User: The target is a bacterial TfoX N-terminal domain-containing protein: MPHTSANGYMFSLLNKDGELGIRFSKEVQEKYIQEWDSGLFKSYNSVMHGYVLVPTHMFEDLDKLAKYLSQSYDYVMSLDPK

The starting antibody Fv, with heavy (HC) and light (LC) chains each numbered sequentially, is: VH: QVQLQESGPGLVKPSETLSLTCTVSGFSVSNYLLHWVRQAPGKGLEWLGVITKDNRTRYNTPFTSRLTISVDTSKNQFSLKLSSVTAADTAVYYCARMDDLALAHWGQGTLVTVSS VL: EIVLTQSPDFQSVTPKEKVTITCRASQSVEDWLHWYQQKPDQSPKLLIKHASTLVSGIPSRFSGSGSGTDFTLTINSLEAEDAATYYCQQKVDPLPTFGQGTKLEIK

The predicted pose of the binder on its target:
Amino acid sequence: MPHTSANGYMFSLLNKDGELGIRFSKEVQEKYIQEWDSGLFKSYNSVMHGYVLVPTHMFEDLDKLAKYLSQSYDYVMSLDPK
Amino acid sequence: QVQLQESGPGLVKPSETLSLTCTVSGFSVSNYLLHWVRQAPGKGLEWLGVITKDNRTRYNTPFTSRLTISVDTSKNQFSLKLSSVTAADTAVYYCARMDDLALAHWGQGTLVTVSS
Amino acid sequence: EIVLTQSPDFQSVTPKEKVTITCRASQSVEDWLHWYQQKPDQSPKLLIKHASTLVSGIPSRFSGSGSGTDFTLTINSLEAEDAATYYCQQKVDPLPTFGQGTKLEIK
């Protein structure tokens, strides 16, 4: 599956249904699930810990989506390297 | 002080449209996720839908063809319309504000009876 | 859709006793499960958010625990005013859902 990685961590991925998940800290997950009216990203109908489901309408604004991906990159870069 | 208050007709005829307004104070409707929830007499809570800060809506599956939620920022209000009502739509209707993914603030509720 | 199943549906309880209510989710909701109290003819009131965080102004006799699929609301020393219906609710899925409710009555 298409994904992005940095610092030894995956931080975004597309599942087989074409949905995008982006990894954030717990506090930021709560913020974006509320702001986006979304939920946690799922793989094989199971919640994938740490990943927020990107709503399909957000693909209409790729500049904003890129900012969220950059924030996720910064988050994983703040973690101890793997 | 955060307050929400539902208003609208208490009696609606079958096949007509149920229309309710939630008037809020202590916050702006444009800054929060705003929900409608209902409760039929003697029954549990049923989530109806939400309107987001950018005026997108999500409706519970059984209501997708009949429900409209909208916001009027100038009046600091948001509204519910449910078309083609039947006796099964008789319920107390609540508006609520979501904080931290929980429905932290609720209106006092308004009973709507669908009857001939 | 995530289904939340509460137990029991109804319980007669005695003041001063410890009461527990359970909520089971059909799939993991992690800790994003909330508890509400609804007294007769009143609006629901948020008691506990995120499985275990007591909301400001709620008496300390209320507590919550659990994560994943199994959650418990505990009333440590029941008071008469705690006679109410209690609901769990999740927001880990775009579609939030409520449990069916647990009604507590005083013996």

None of these binders has been made or tested, so every structure and outcome is a prediction.

The first trial is HC K53Q, at a CDR-H2 lysine that forms a salt bridge with target E35. Does it make this a better binder?

Reply: No, it is predicted to make a far worse one. The variant cannot be placed on the target with confidence, so its contacts are unknown. Glutamine is polar but neutral, which suggests that the positive charge facing this acidic helix residue matters. HC K53 stays.

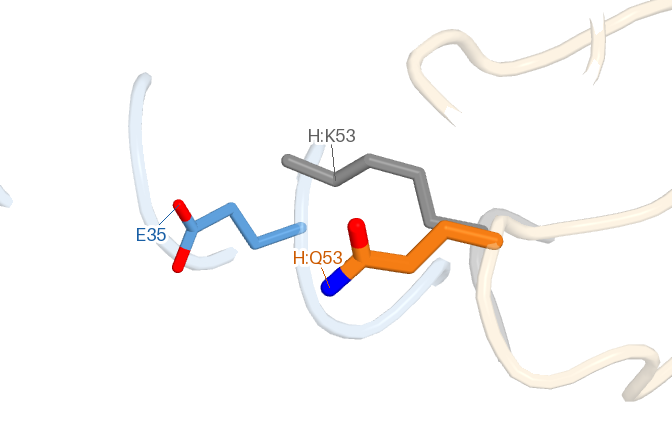
HC K53Q, overlaid on the earlier design's pose, with the old side chain in gray, the new one in orange and target E35 in blue. Dashes in these pictures mark polar contacts in a single prediction; the text follows the consensus of the predictions, so the two can differ.

User: LC V92 in CDR-L3 rests against target L40, and their backbones share a hydrogen bond. What happens to binding in the LC V92A variant?

Reply: It is predicted to go up. Alanine keeps both interactions with target L40, although LC W32 loses contact with target I33. A smaller side chain may let the two loops sit together more comfortably, but the contacts alone don't explain the gain. LC V92A is carried forward.

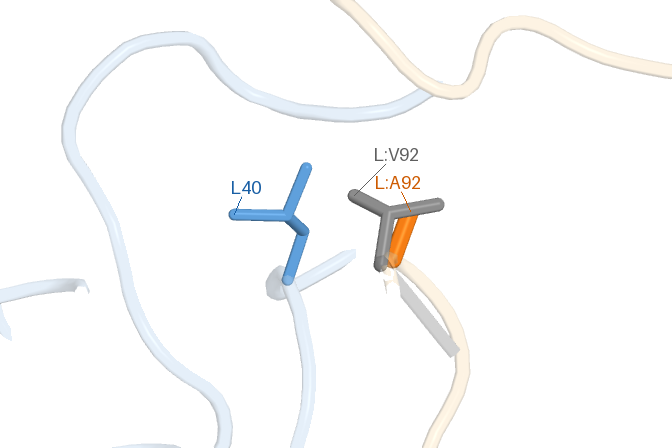
LC V92A beside target L40.

User: LC P94, also in CDR-L3, lies against target loop residues S38 and G39. Does LC P94L impair binding?

Reply: Yes, predicted binding is severely impaired relative to the best design so far. Leucine still touches target S38 and reaches L53 on a strand, but gives up G39. A branched hydrophobic side chain may fit this stretch of target backbone less well than the compact proline ring. The proline is retained.

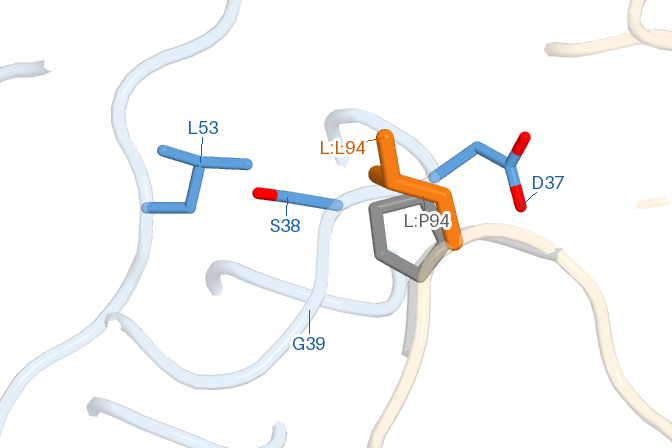
LC P94L with target D37, S38, G39 and L53.

User: HC L33 in CDR-H1 contacts target Q34 and D37. If HC L33H were adopted, would it be worth keeping?

Reply: Yes, computed binding improves with it. Histidine stays against target D37 and adds hydrogen bonds to the backbone of target Q34 and E35. Elsewhere, LC W32 regains target I33, while LC E30 loses contact with target V47 and LC H50 loses a hydrogen bond to target E30. The likely benefit is that a polar ring can satisfy backbone groups exposed at the end of a helix, which leucine cannot do. The best design so far now carries HC L33H + LC V92A.

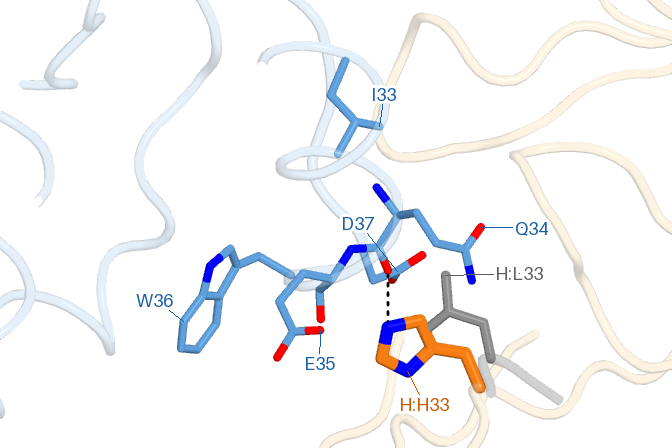
HC L33H with target I33, Q34, E35, W36 and D37.

User: LC P94R replaces the proline next to target S38 and G39 with arginine. Is binding lower or higher afterward?

Reply: Neither; it is predicted to be essentially the same. Arginine touches target S38 and hydrogen bonds to the backbone of target D37, and LC H50 recovers its bond to target E30. In exchange, target D37 loses a backbone hydrogen bond with HC R58 and a salt bridge with LC K91, and target K42 loses its bond with LC Q27. Arginine's polar tip may compensate in a way leucine cannot, though the two are tried on different backgrounds. The change is not kept.

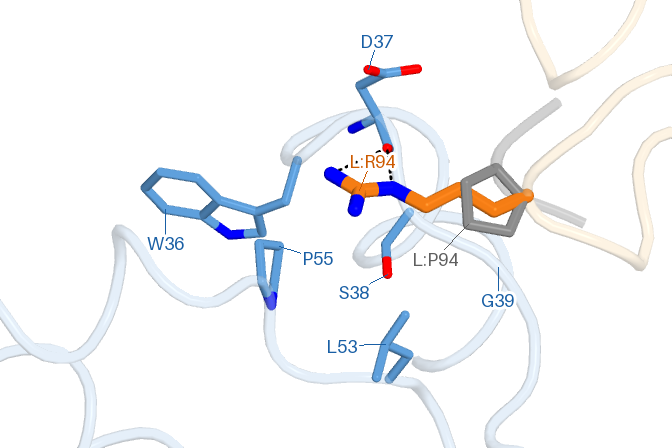
LC P94R with target W36, D37, S38, G39, L53 and P55.

User: LC A92 touches target L40 and pairs with its backbone. Does LC A92Y make a better binder?

Reply: No, a much worse one is expected. No reliable bound arrangement emerges, so there are no new contacts to read. Since alanine also outperforms valine here, a reasonable inference is that tyrosine is too large for a place where two backbones meet. Alanine stays.

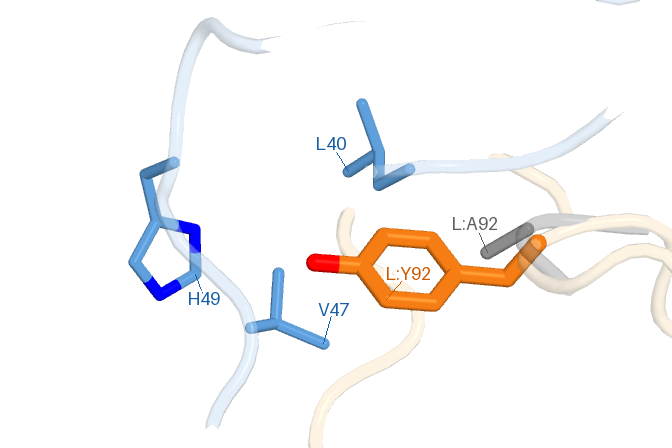
LC A92Y with target L40, V47 and H49.

User: HC H33 hydrogen bonds to the backbone of target Q34 and E35 and leans on D37. What happens to binding with HC H33M?

Reply: It drops sharply in the prediction, and the variant's position on the target is uncertain. Methionine is flexible and has no side-chain hydrogen bond donor, so it probably cannot hold the helix end as histidine does. Histidine remains.

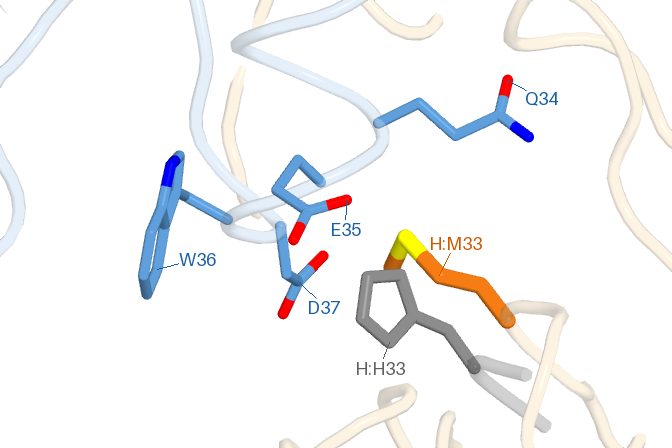
HC H33M with target Q34, E35, W36 and D37.

User: LC A92F puts phenylalanine in place of the alanine that meets target L40. Does it impair binding?

Reply: Yes, modelled binding is greatly impaired, again without a trustworthy pose. Phenylalanine lacks tyrosine's hydroxyl yet also fares very poorly, which points to the bulk of the ring as the problem. The design keeps LC A92.

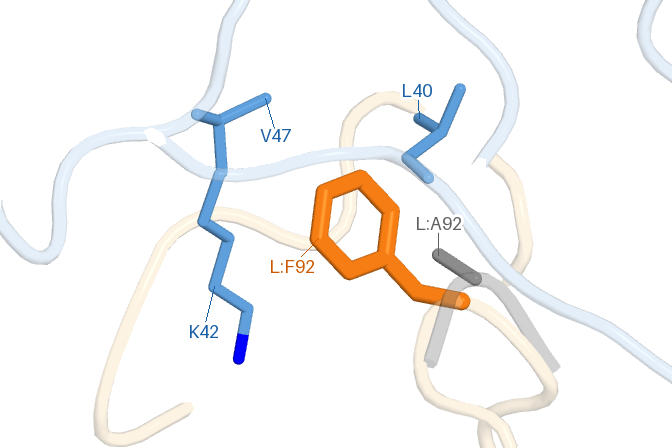
LC A92F with target L40, K42 and V47.

User: HC R56 in CDR-H2 lies against target H57, hydrogen bonds to it and forms a salt bridge with target E60. Would HC R56K be worth keeping?

Reply: Not especially; predicted binding barely changes. Lysine still touches target H57 but makes neither polar interaction, while LC H50 regains its hydrogen bond to target E30. The arginine's bonds may add little, as is common where water competes for polar groups. HC R56 is left in place.

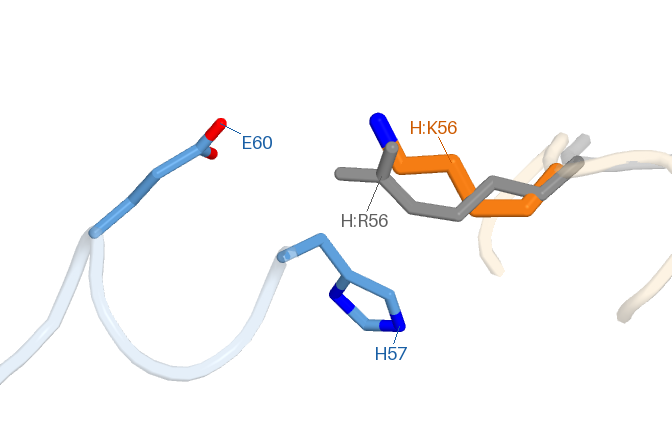
HC R56K with target H57 and E60.

User: LC Q27 in CDR-L1 hydrogen bonds to target K42. Is binding lower or higher after LC Q27D?

Reply: Neither, according to the prediction. Aspartate might seem a natural partner for the lysine, but instead it touches target V47 and hydrogen bonds to that residue's backbone. The salt bridge between HC R56 and target E60 also disappears. One loop contact seems to substitute for another, and the change is not adopted.

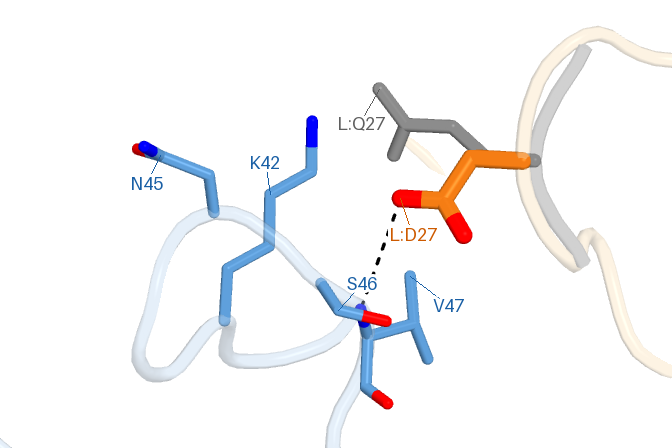
LC Q27D with target K42, N45, S46 and V47.

User: HC L101 in CDR-H3 sits against target helix residues E30, I33 and Q34, with its backbone hydrogen bonded to Q34. Does HC L101Y make a better binder?

Reply: No, it is predicted to be far worse. Tyrosine keeps the contacts with target E30 and Q34 and adds a hydrogen bond to E30, but loses I33. LC W32 also comes away from target K26. Other shifts look helpful: LC E30 reaches target V47, LC P94 reaches target L53, and HC D100 is no longer near the like charge of target E30. Leucine's hydrophobic fit against the helix is probably worth more than all these gains.

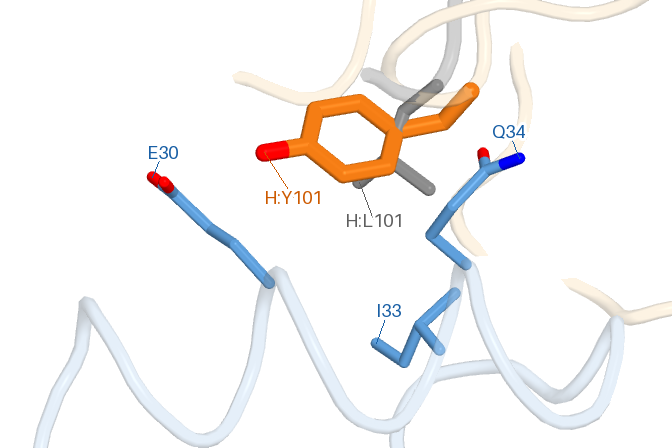
HC L101Y with target E30, I33 and Q34.

User: LC D93 in CDR-L3 forms a salt bridge with target K42. Does LC D93Q impair binding?

Reply: No; computed binding is left intact. Glutamine lies along target K42 and hydrogen bonds to the backbone of target L40, which plausibly makes up for the lost charge pair. With no clear gain, LC D93 stays.

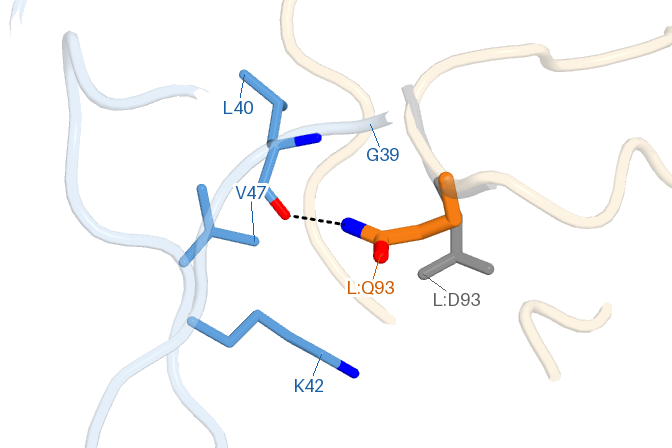
LC D93Q with target G39, L40, K42 and V47.

User: HC R56Y replaces the arginine that engages target H57 and E60. Would that be worth adopting?

Reply: Not particularly; binding is expected to be about the same. Like lysine, tyrosine keeps contact with target H57 without the hydrogen bond or salt bridge. Such different side chains performing alike suggests a tolerant position. The arginine is retained.

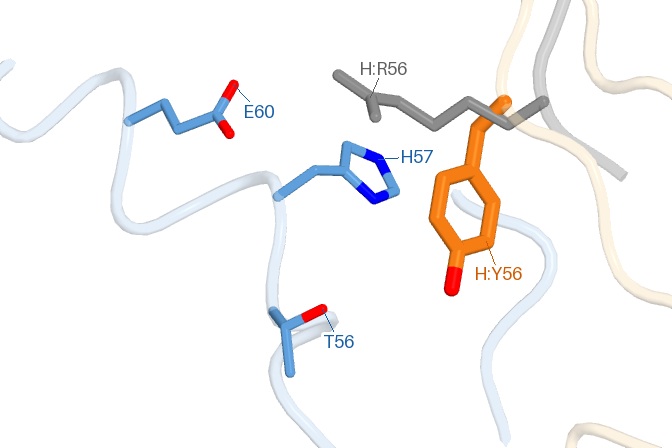
HC R56Y with target T56, H57 and E60.

User: HC H33V removes the histidine that touches target D37 and bonds to the backbone of Q34 and E35. Is binding lower or higher?

Reply: Lower, in the prediction. Valine touches only target Q34. HC M98 trades its backbone hydrogen bond to that residue for simple contact, HC R58 replaces HC T52 in resting against target D37, and LC E30 picks up target V47. Leucine, methionine and valine all trail histidine, consistent with its hydrogen bonds being what counts here. HC H33 stays.

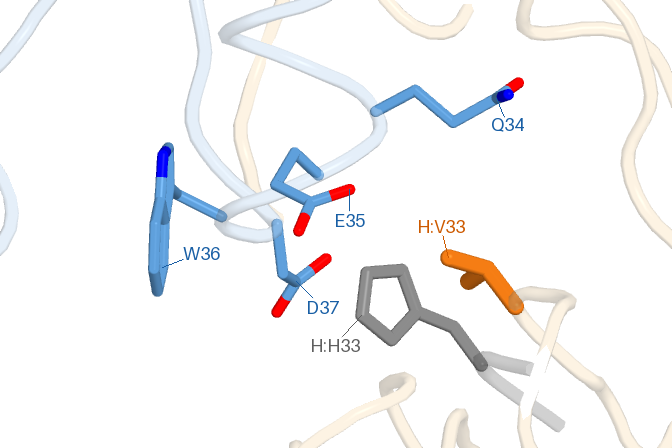
HC H33V with target Q34, E35, W36 and D37.

User: LC W32 in CDR-L1 spreads across target K26, Q29, E30 and I33 on the helix and L40 in the loop. Does LC W32Y make a better binder?

Reply: Yes, it is predicted to. Tyrosine gives up target Q29, keeps the other contacts and adds a hydrogen bond to target K26. Nearby, LC E30 gains target V47. Target E30 loses contact with HC L101 and now has the like charge of LC D31 close by instead of HC D100. The smaller ring probably preserves the useful hydrophobic cover while offering the lysine a polar partner. LC W32Y joins the best design so far.

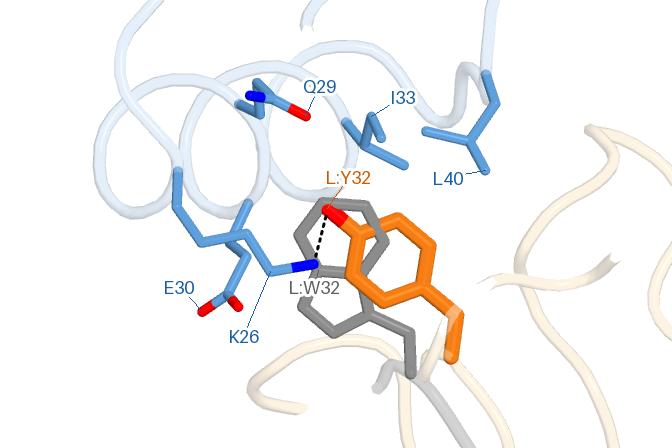
LC W32Y with target K26, Q29, E30, I33 and L40.

User: LC K91 in CDR-L3 forms a salt bridge with target D37 and hydrogen bonds to the backbone of target S38. What happens to binding with LC K91N?

Reply: It is expected to go down. Asparagine makes neither interaction and only grazes target I33 and S38. It lacks the charge and is probably too short to reach the same partners, so lysine is kept.

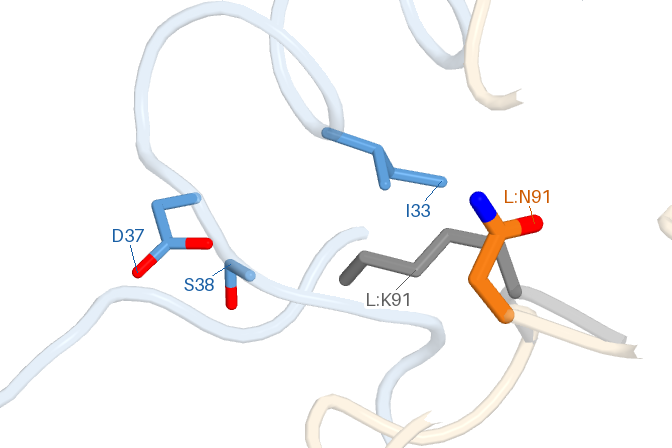
LC K91N with target I33, D37 and S38.

User: LC H50 in CDR-L2 now makes only glancing contact with target E30. Does LC H50V impair binding?

Reply: No; predicted binding is essentially unaffected. Valine also just brushes target E30, and HC L101 regains contact with that residue. The position seems to contribute little in this design, and the change is not carried forward.

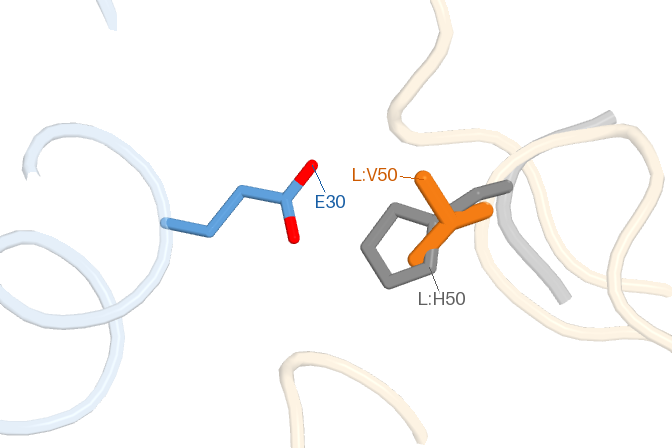
LC H50V beside target E30.

User: Which design is best overall?

Reply: The one with HC L33H + LC W32Y + LC V92A, which is predicted to bind far better than the start and has a confidently modelled interface. Its sequence is: VH: QVQLQESGPGLVKPSETLSLTCTVSGFSVSNYHLHWVRQAPGKGLEWLGVITKDNRTRYNTPFTSRLTISVDTSKNQFSLKLSSVTAADTAVYYCARMDDLALAHWGQGTLVTVSS VL: EIVLTQSPDFQSVTPKEKVTITCRASQSVEDYLHWYQQKPDQSPKLLIKHASTLVSGIPSRFSGSGSGTDFTLTINSLEAEDAATYYCQQKADPLPTFGQGTKLEIK

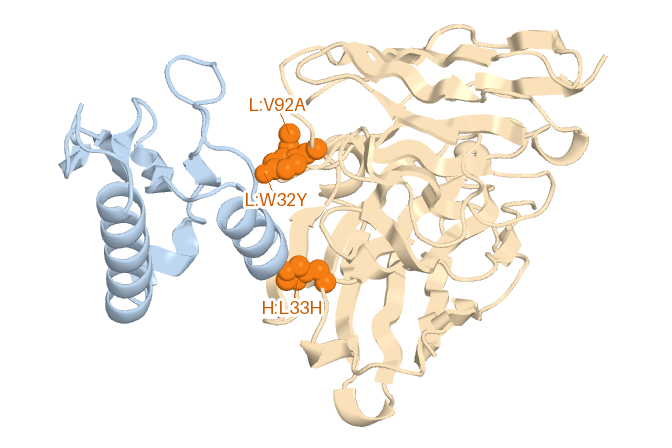
The whole final complex, with the target in pale blue, the binder in pale orange and the side chains that differ from the start as orange spheres.

User: What does this target want from a binder?

Reply: The predictions favor a binder that grips the target helix around K26 to E35 and the loop that follows it. On the polar side, they favor histidine at HC 33 to bond to the backbone at the helix end, and lysines at HC 53 and LC 91 to pair with target E35 and D37. HC R58 also engages target D37, though no trial varies it.

Around target I33 and L40, they favor close fit: leucine at HC 101, tyrosine at LC 32, where it also bonds to target K26, and a small alanine at LC 92, where the backbones pair. LC 94 accepts proline or arginine. HC 56, LC 27, LC 50 and LC 93 tolerate the changes tried, with no predicted benefit.

The predictions argue against aromatic rings at LC 92, tyrosine at HC 101, leucine at LC 94, nonpolar side chains at HC 33, and neutral amides in place of the lysines at HC 53 and LC 91.